The target is VapC, a bacterial ribonuclease. The site is a mostly helical surface where exposed nonpolar side chains lie among charged ones.

Target sequence: MQFMLDTNICIYIIKKHPIQVEKRFKAFKPFHIGISAITLAELEYGVAKSGRPEQNRDALIGFLSPLEIAVFDDLAAFHYGEVRISLEKAGNPIGSMDLMIASHARSLSVPLVTNNVREFEKVPGLKVENWI

Starting design, a 79-residue minibinder: MDKILVAIYRMIQSKKLRKKYLSLIRSYKGDKKELFEEIKSYGEENPDAEPFAYLAEYYGDEFLDKLIEVFKELDKEEQ

The binder's first and fourth helices make most of the starting contacts, around target P30, F31 and the stretch from D58 to E68. All structures and outcomes here are computed, not measured by experiment. Each mutant is made from, and compared with, the best design so far, called the template.

## Mutant 1: P51F

Binder P51, in helix 4, rests against target G62. What does P51F do to binding?

Prediction: Binding becomes stronger, and F51 enters the template. The ring reaches target I13, E22, F25, K26, G62, F63 and P66, probably covering nonpolar surface that proline leaves open. Elsewhere, binder Q13 gains a hydrogen bond to target R57, binder K16 meets target D58, and binder E50 forms a salt bridge with target K16.

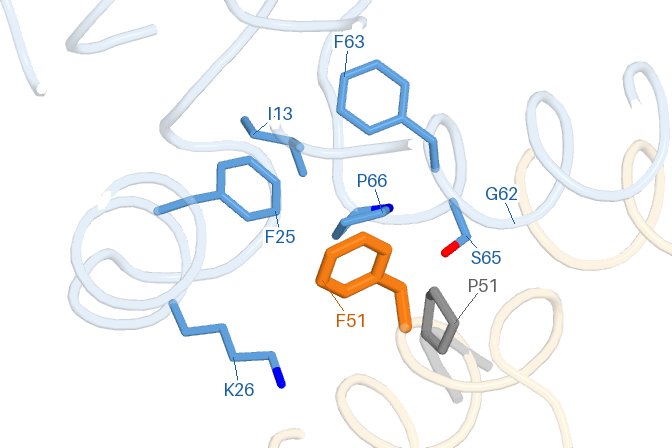
P51F near target F25, G62, F63 and P66, with the old side chain gray, the new one orange and target residues blue. In every panel, a dashed line is a polar contact in that particular model; only those that persist from model to model count as bonds in the text.

## Mutant 2: R18K

Binder R18, in helix 2, has no lasting contact with the target. After R18K, does the binder hold more or less avidly?

Prediction: Apparently neither, so R18 stays. Lysine keeps the charge and also stays clear of the target, which may explain the tie.

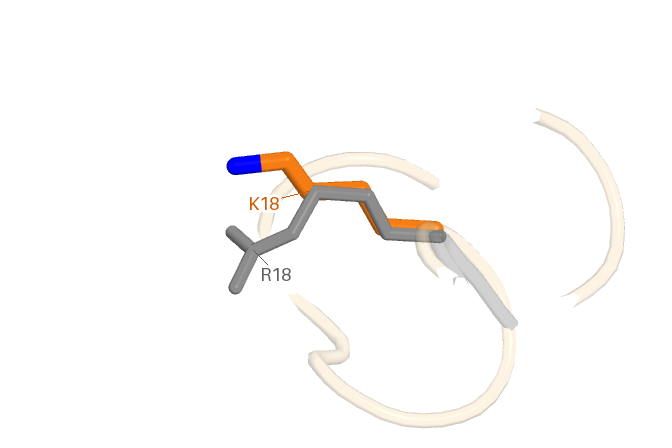
R18K, with no target residue close enough to draw.

## Mutant 3: D48L

Binder D48, in helix 4, lies against target D58 and A59, close to D58's like charge. Does D48L make binding tighter, looser or the same?

Prediction: Looser, so D48 stays. Leucine removes the repulsion but touches only D58, while binder K16 and E50 lose their contacts with target D58 and K16. Aspartate's fit may matter more than its charge penalty.

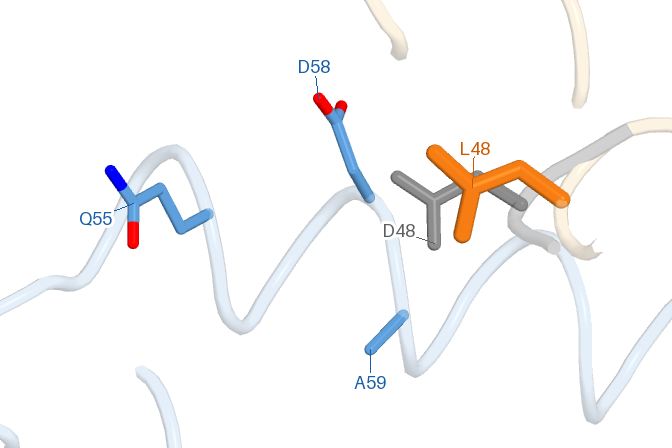
D48L beside target Q55, D58 and A59.

## Mutant 4: K3Q

Binder K3, in helix 1, touches target F31 and forms a salt bridge with target E68. Is K3Q an improvement?

Prediction: Yes, and Q3 joins the template. Glutamine keeps the F31 contact and gives up the salt bridge. That bridge seems dispensable, but the contacts do not explain the gain.

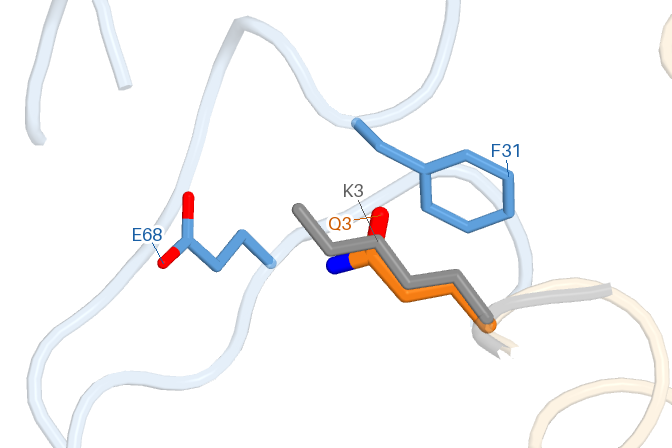
K3Q beside target F31 and E68.

## Mutant 5: F51Q/F52A

Binder F51 covers the patch around target F25 and F63, while its neighbour F52 lies on target I61, G62 and S65. What's the verdict on F51Q/F52A?

Prediction: Strongly unfavourable, with much weaker binding, so both rings stay. Q51 reaches only G62 and P66, and A52 just grazes S65. Lost nonpolar burial is the likely cause, though the two mutations' shares cannot be separated.

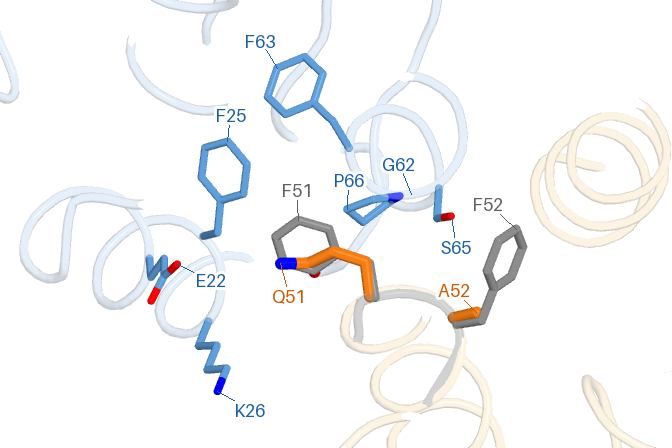
F51Q/F52A near target F25, G62, F63, S65 and P66.

## Mutant 6: R10K

Binder R10, in helix 1, lies across target I61 and L64. What consequence does R10K have?

Prediction: Binding becomes much weaker, and R10 is kept. Lysine only brushes target I61 and I69. Since the charge is the same, arginine's longer reach and broad, flat tip probably supply the useful contact.

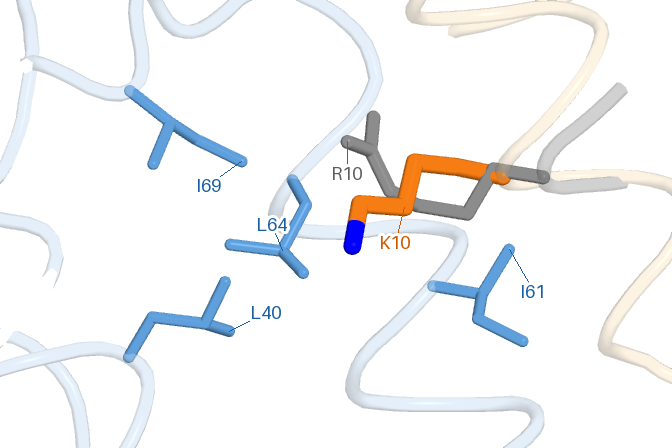
R10K near target I61, L64 and I69.

## Mutant 7: D48G

Binder D48 still sits against target D58 and A59. After D48G, is the target bound more or less avidly?

Prediction: Far less avidly, it seems, so the template is unchanged. Glycine makes only glancing contacts, binder F52 loses target I61, and binder E50 loses a salt bridge to target K26. Removing the side chain may leave a gap and loosen helix 4. As with leucine, shedding the charge is not enough.

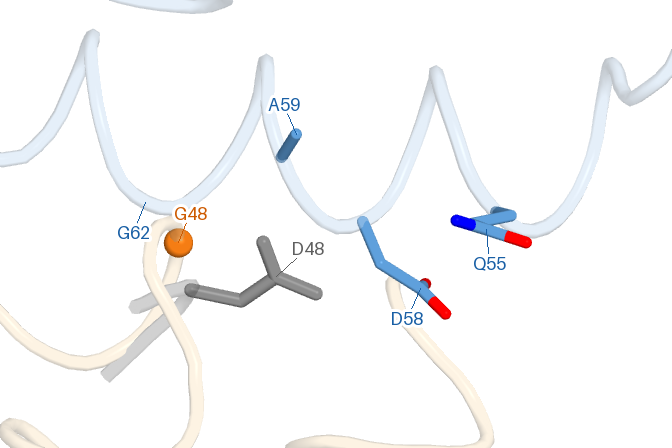
D48G near target Q55, D58, A59 and G62.

## Mutant 8: S14D/D48Y

Binder S14, in a loop, hydrogen-bonds to target D58, which binder D48 also touches. Is binding with S14D/D48Y tighter, looser or the same?

Prediction: Much looser, and neither mutation is kept. No reliable bound arrangement emerges, so new contacts cannot be described. D14 could repel D58 and Y48 could crowd the interface, but neither is tested alone.

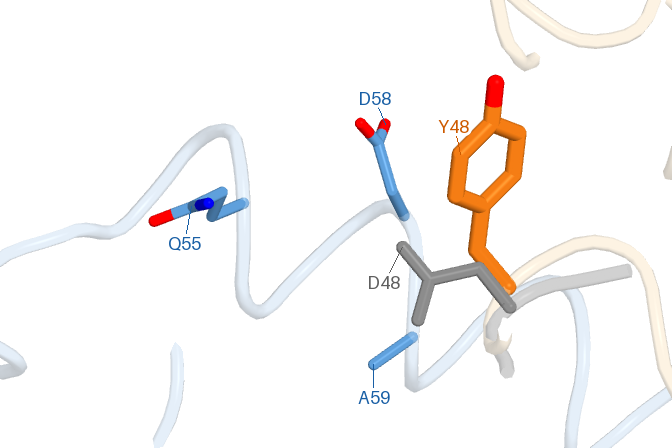
The D48Y mutation of this pair, near target Q55, D58 and A59.

## Mutant 9: L17F

Binder L17, in helix 2, only grazes target D58 and I61. Does L17F improve binding?

Prediction: Yes, and F17 is carried forward. The ring settles against both residues, probably filling space that leucine cannot. Binder D48's charge also no longer sits close to that of D58, which may help.

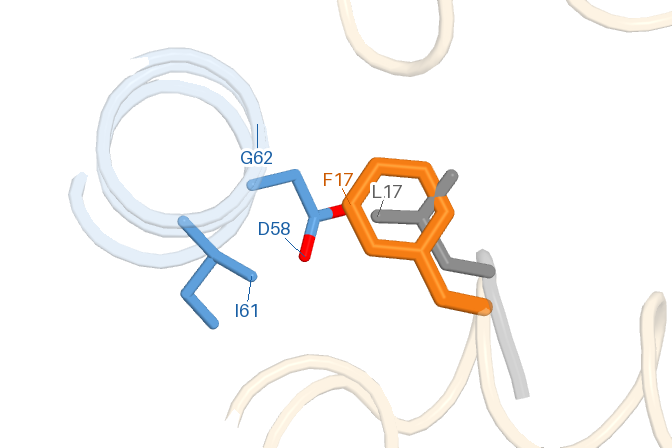
L17F near target D58, I61 and G62.

## Mutant 10: F17R

Binder F17 now rests on target D58 and I61. What's the verdict on F17R?

Prediction: Very unfavourable for binding, so F17 stays. Despite the nearby acid, arginine finds no stable contact. Binder K16 also loses its salt bridge to D58, and binder F52 slips off I61. The position appears to need nonpolar bulk more than a complementary charge.

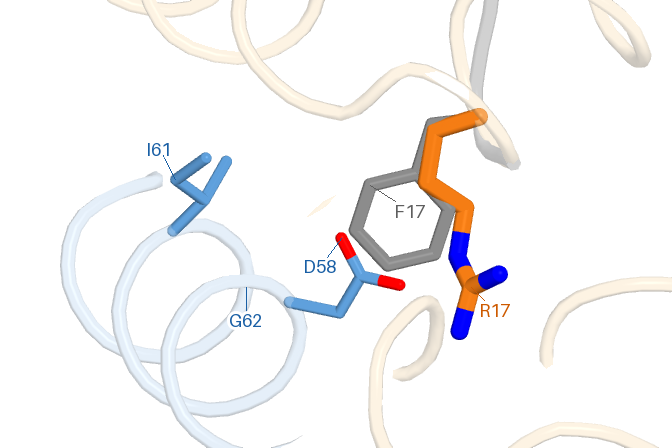
F17R near target D58, I61 and G62.

## Mutant 11: Y54W

Binder Y54, in helix 4, touches target P30 and P66 and hydrogen-bonds to the backbone of target K26 and F28. How does Y54W affect binding?

Prediction: Binding becomes stronger, and W54 enters the template. Tryptophan drops those hydrogen bonds but lies against F25 and K26 as well as both prolines. The wider ring's coverage probably outweighs the lost bonds.

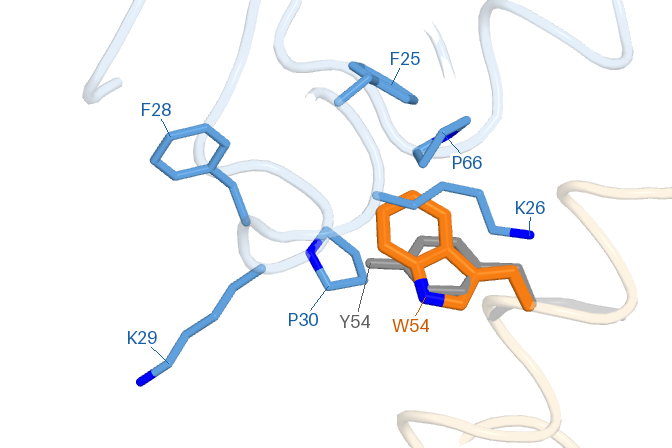
Y54W among target F25, K26, F28, P30 and P66.

## Mutant 12: K15N

Binder K15, in helix 2, makes no consistent contact with the target. Does K15N bind more or less avidly?

Prediction: Binding looks unchanged, and K15 remains. Asparagine merely skims target E54, suggesting that this position is peripheral.

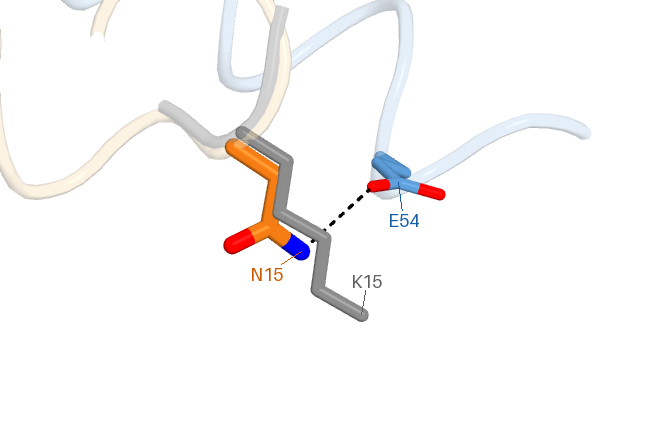
K15N near target E54.

## Mutant 13: A7S/M11T

In helix 1, binder A7 sits on target S65, and binder M11 lightly touches target I61. Does A7S/M11T give tighter, looser or the same binding?

Prediction: Tighter, and both mutations join the template. S7 keeps its contact and adds a hydrogen bond to the S65 backbone, while T11 still only brushes I61. The gain comes despite binder F51 losing target I13 and K26, and binder E50 losing its bridge to target K16. The new bond is a plausible cause, but neither mutation can be credited alone.

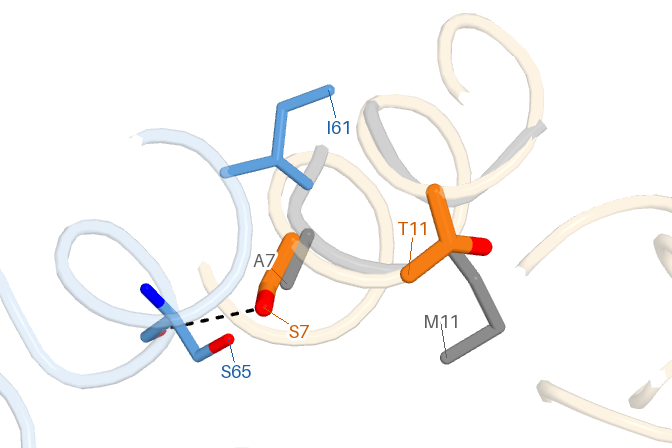
A7S/M11T near target I61 and S65.

## Mutant 14: E50R

Binder E50, in helix 4, sits near the like charge of target E22. Is E50R an improvement?

Prediction: No, binding is neither better nor worse, so E50 stays. Arginine touches target H17 and forms a salt bridge with E22. Exposure to water may make that pairing worth little.

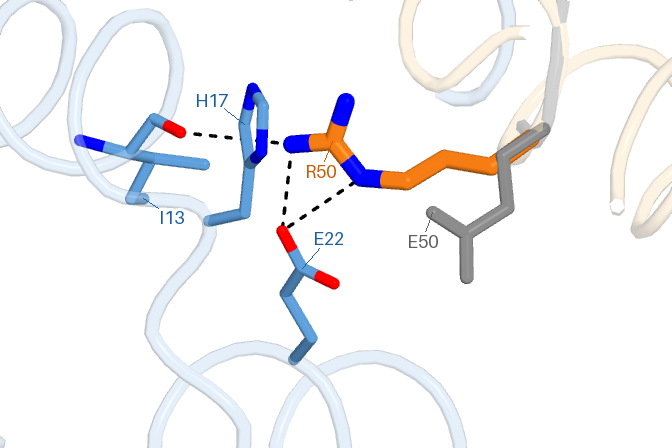
E50R near target I13, H17 and E22.

## Mutant 15: K16V

Binder K16, in helix 2, lies against target D58 and forms a salt bridge with it. What's the verdict on K16V?

Prediction: Neutral, and the template keeps K16. Valine retains the contact without the bridge, suggesting that the charge pairing adds little.

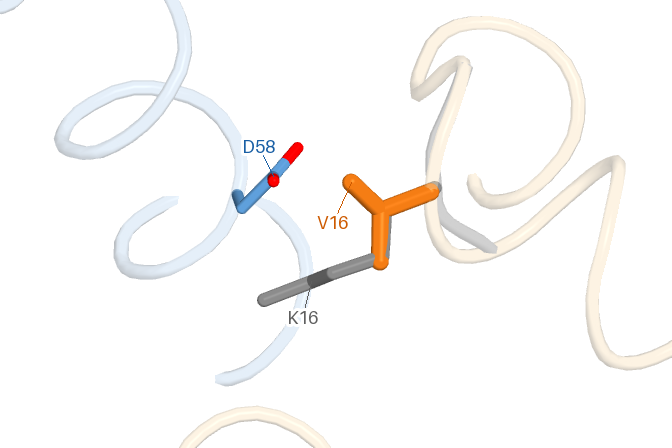
K16V beside target D58.

## Mutant 16: F17Y

The ring of binder F17 lies against target D58 and I61. What consequence does F17Y have?

Prediction: Binding becomes much weaker, and F17 is retained. The modelling finds no dependable placement for this binder. The added hydroxyl may be too bulky or too polar for the spot, though there are no contacts to confirm it.

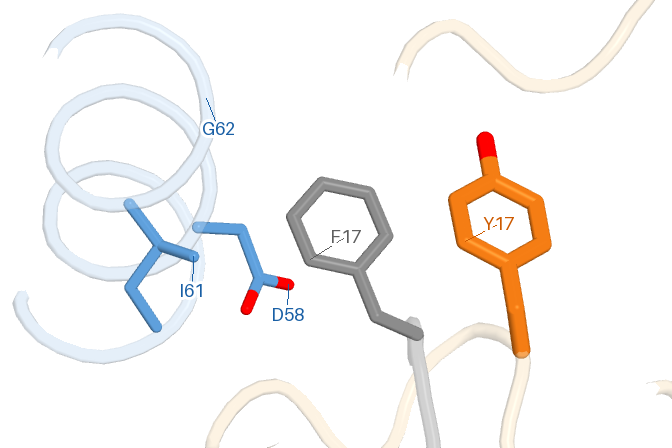
F17Y near target D58, I61 and G62.

## The overall design

The best design is mutant 13, carrying K3Q/A7S/M11T/L17F/P51F/Y54W. It is predicted to bind far better than the start, with a confidently modelled interface.

Final sequence: MDQILVSIYRTIQSKKFRKKYLSLIRSYKGDKKELFEEIKSYGEENPDAEFFAWLAEYYGDEFLDKLIEVFKELDKEEQ

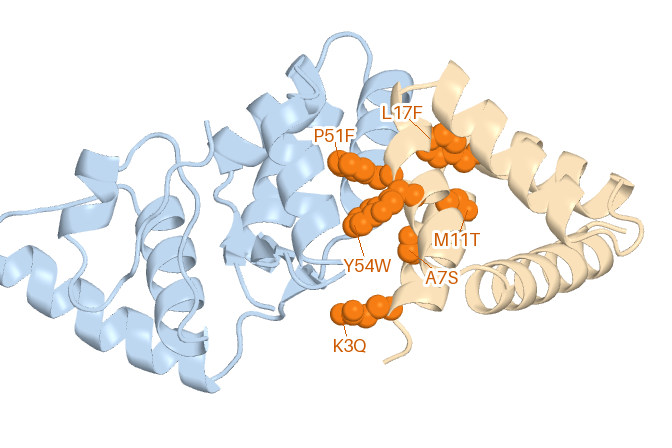
The final complex, with the target pale blue, the binder pale orange and side chains that differ from the start as orange spheres.

## What does this target want?

The predictions favour large nonpolar rings: phenylalanine at binder 51 against target F25, F63 and P66, tryptophan at 54 against target F25, K26, P30 and P66, and phenylalanine at 17 against target D58 and I61. Binder F52, L55, Y58 and Y59 extend the coverage over target S65, P30 and F31, though none is tested alone.

They also favour arginine at binder 10, over target I61 and L64, and aspartate at 48, against target D58 and A59. Glutamine suits binder 3, and serine at 7, bonded to the target backbone, does well together with threonine at 11.

Salt bridges from binder 3, 16 and 50 bring no predicted advantage, and 15 and 18 tolerate the changes tried. The predictions argue against arginine or tyrosine at 17, lysine at 10, leucine or glycine at 48, the S14D/D48Y pair, and removing the rings at 51 and 52 together.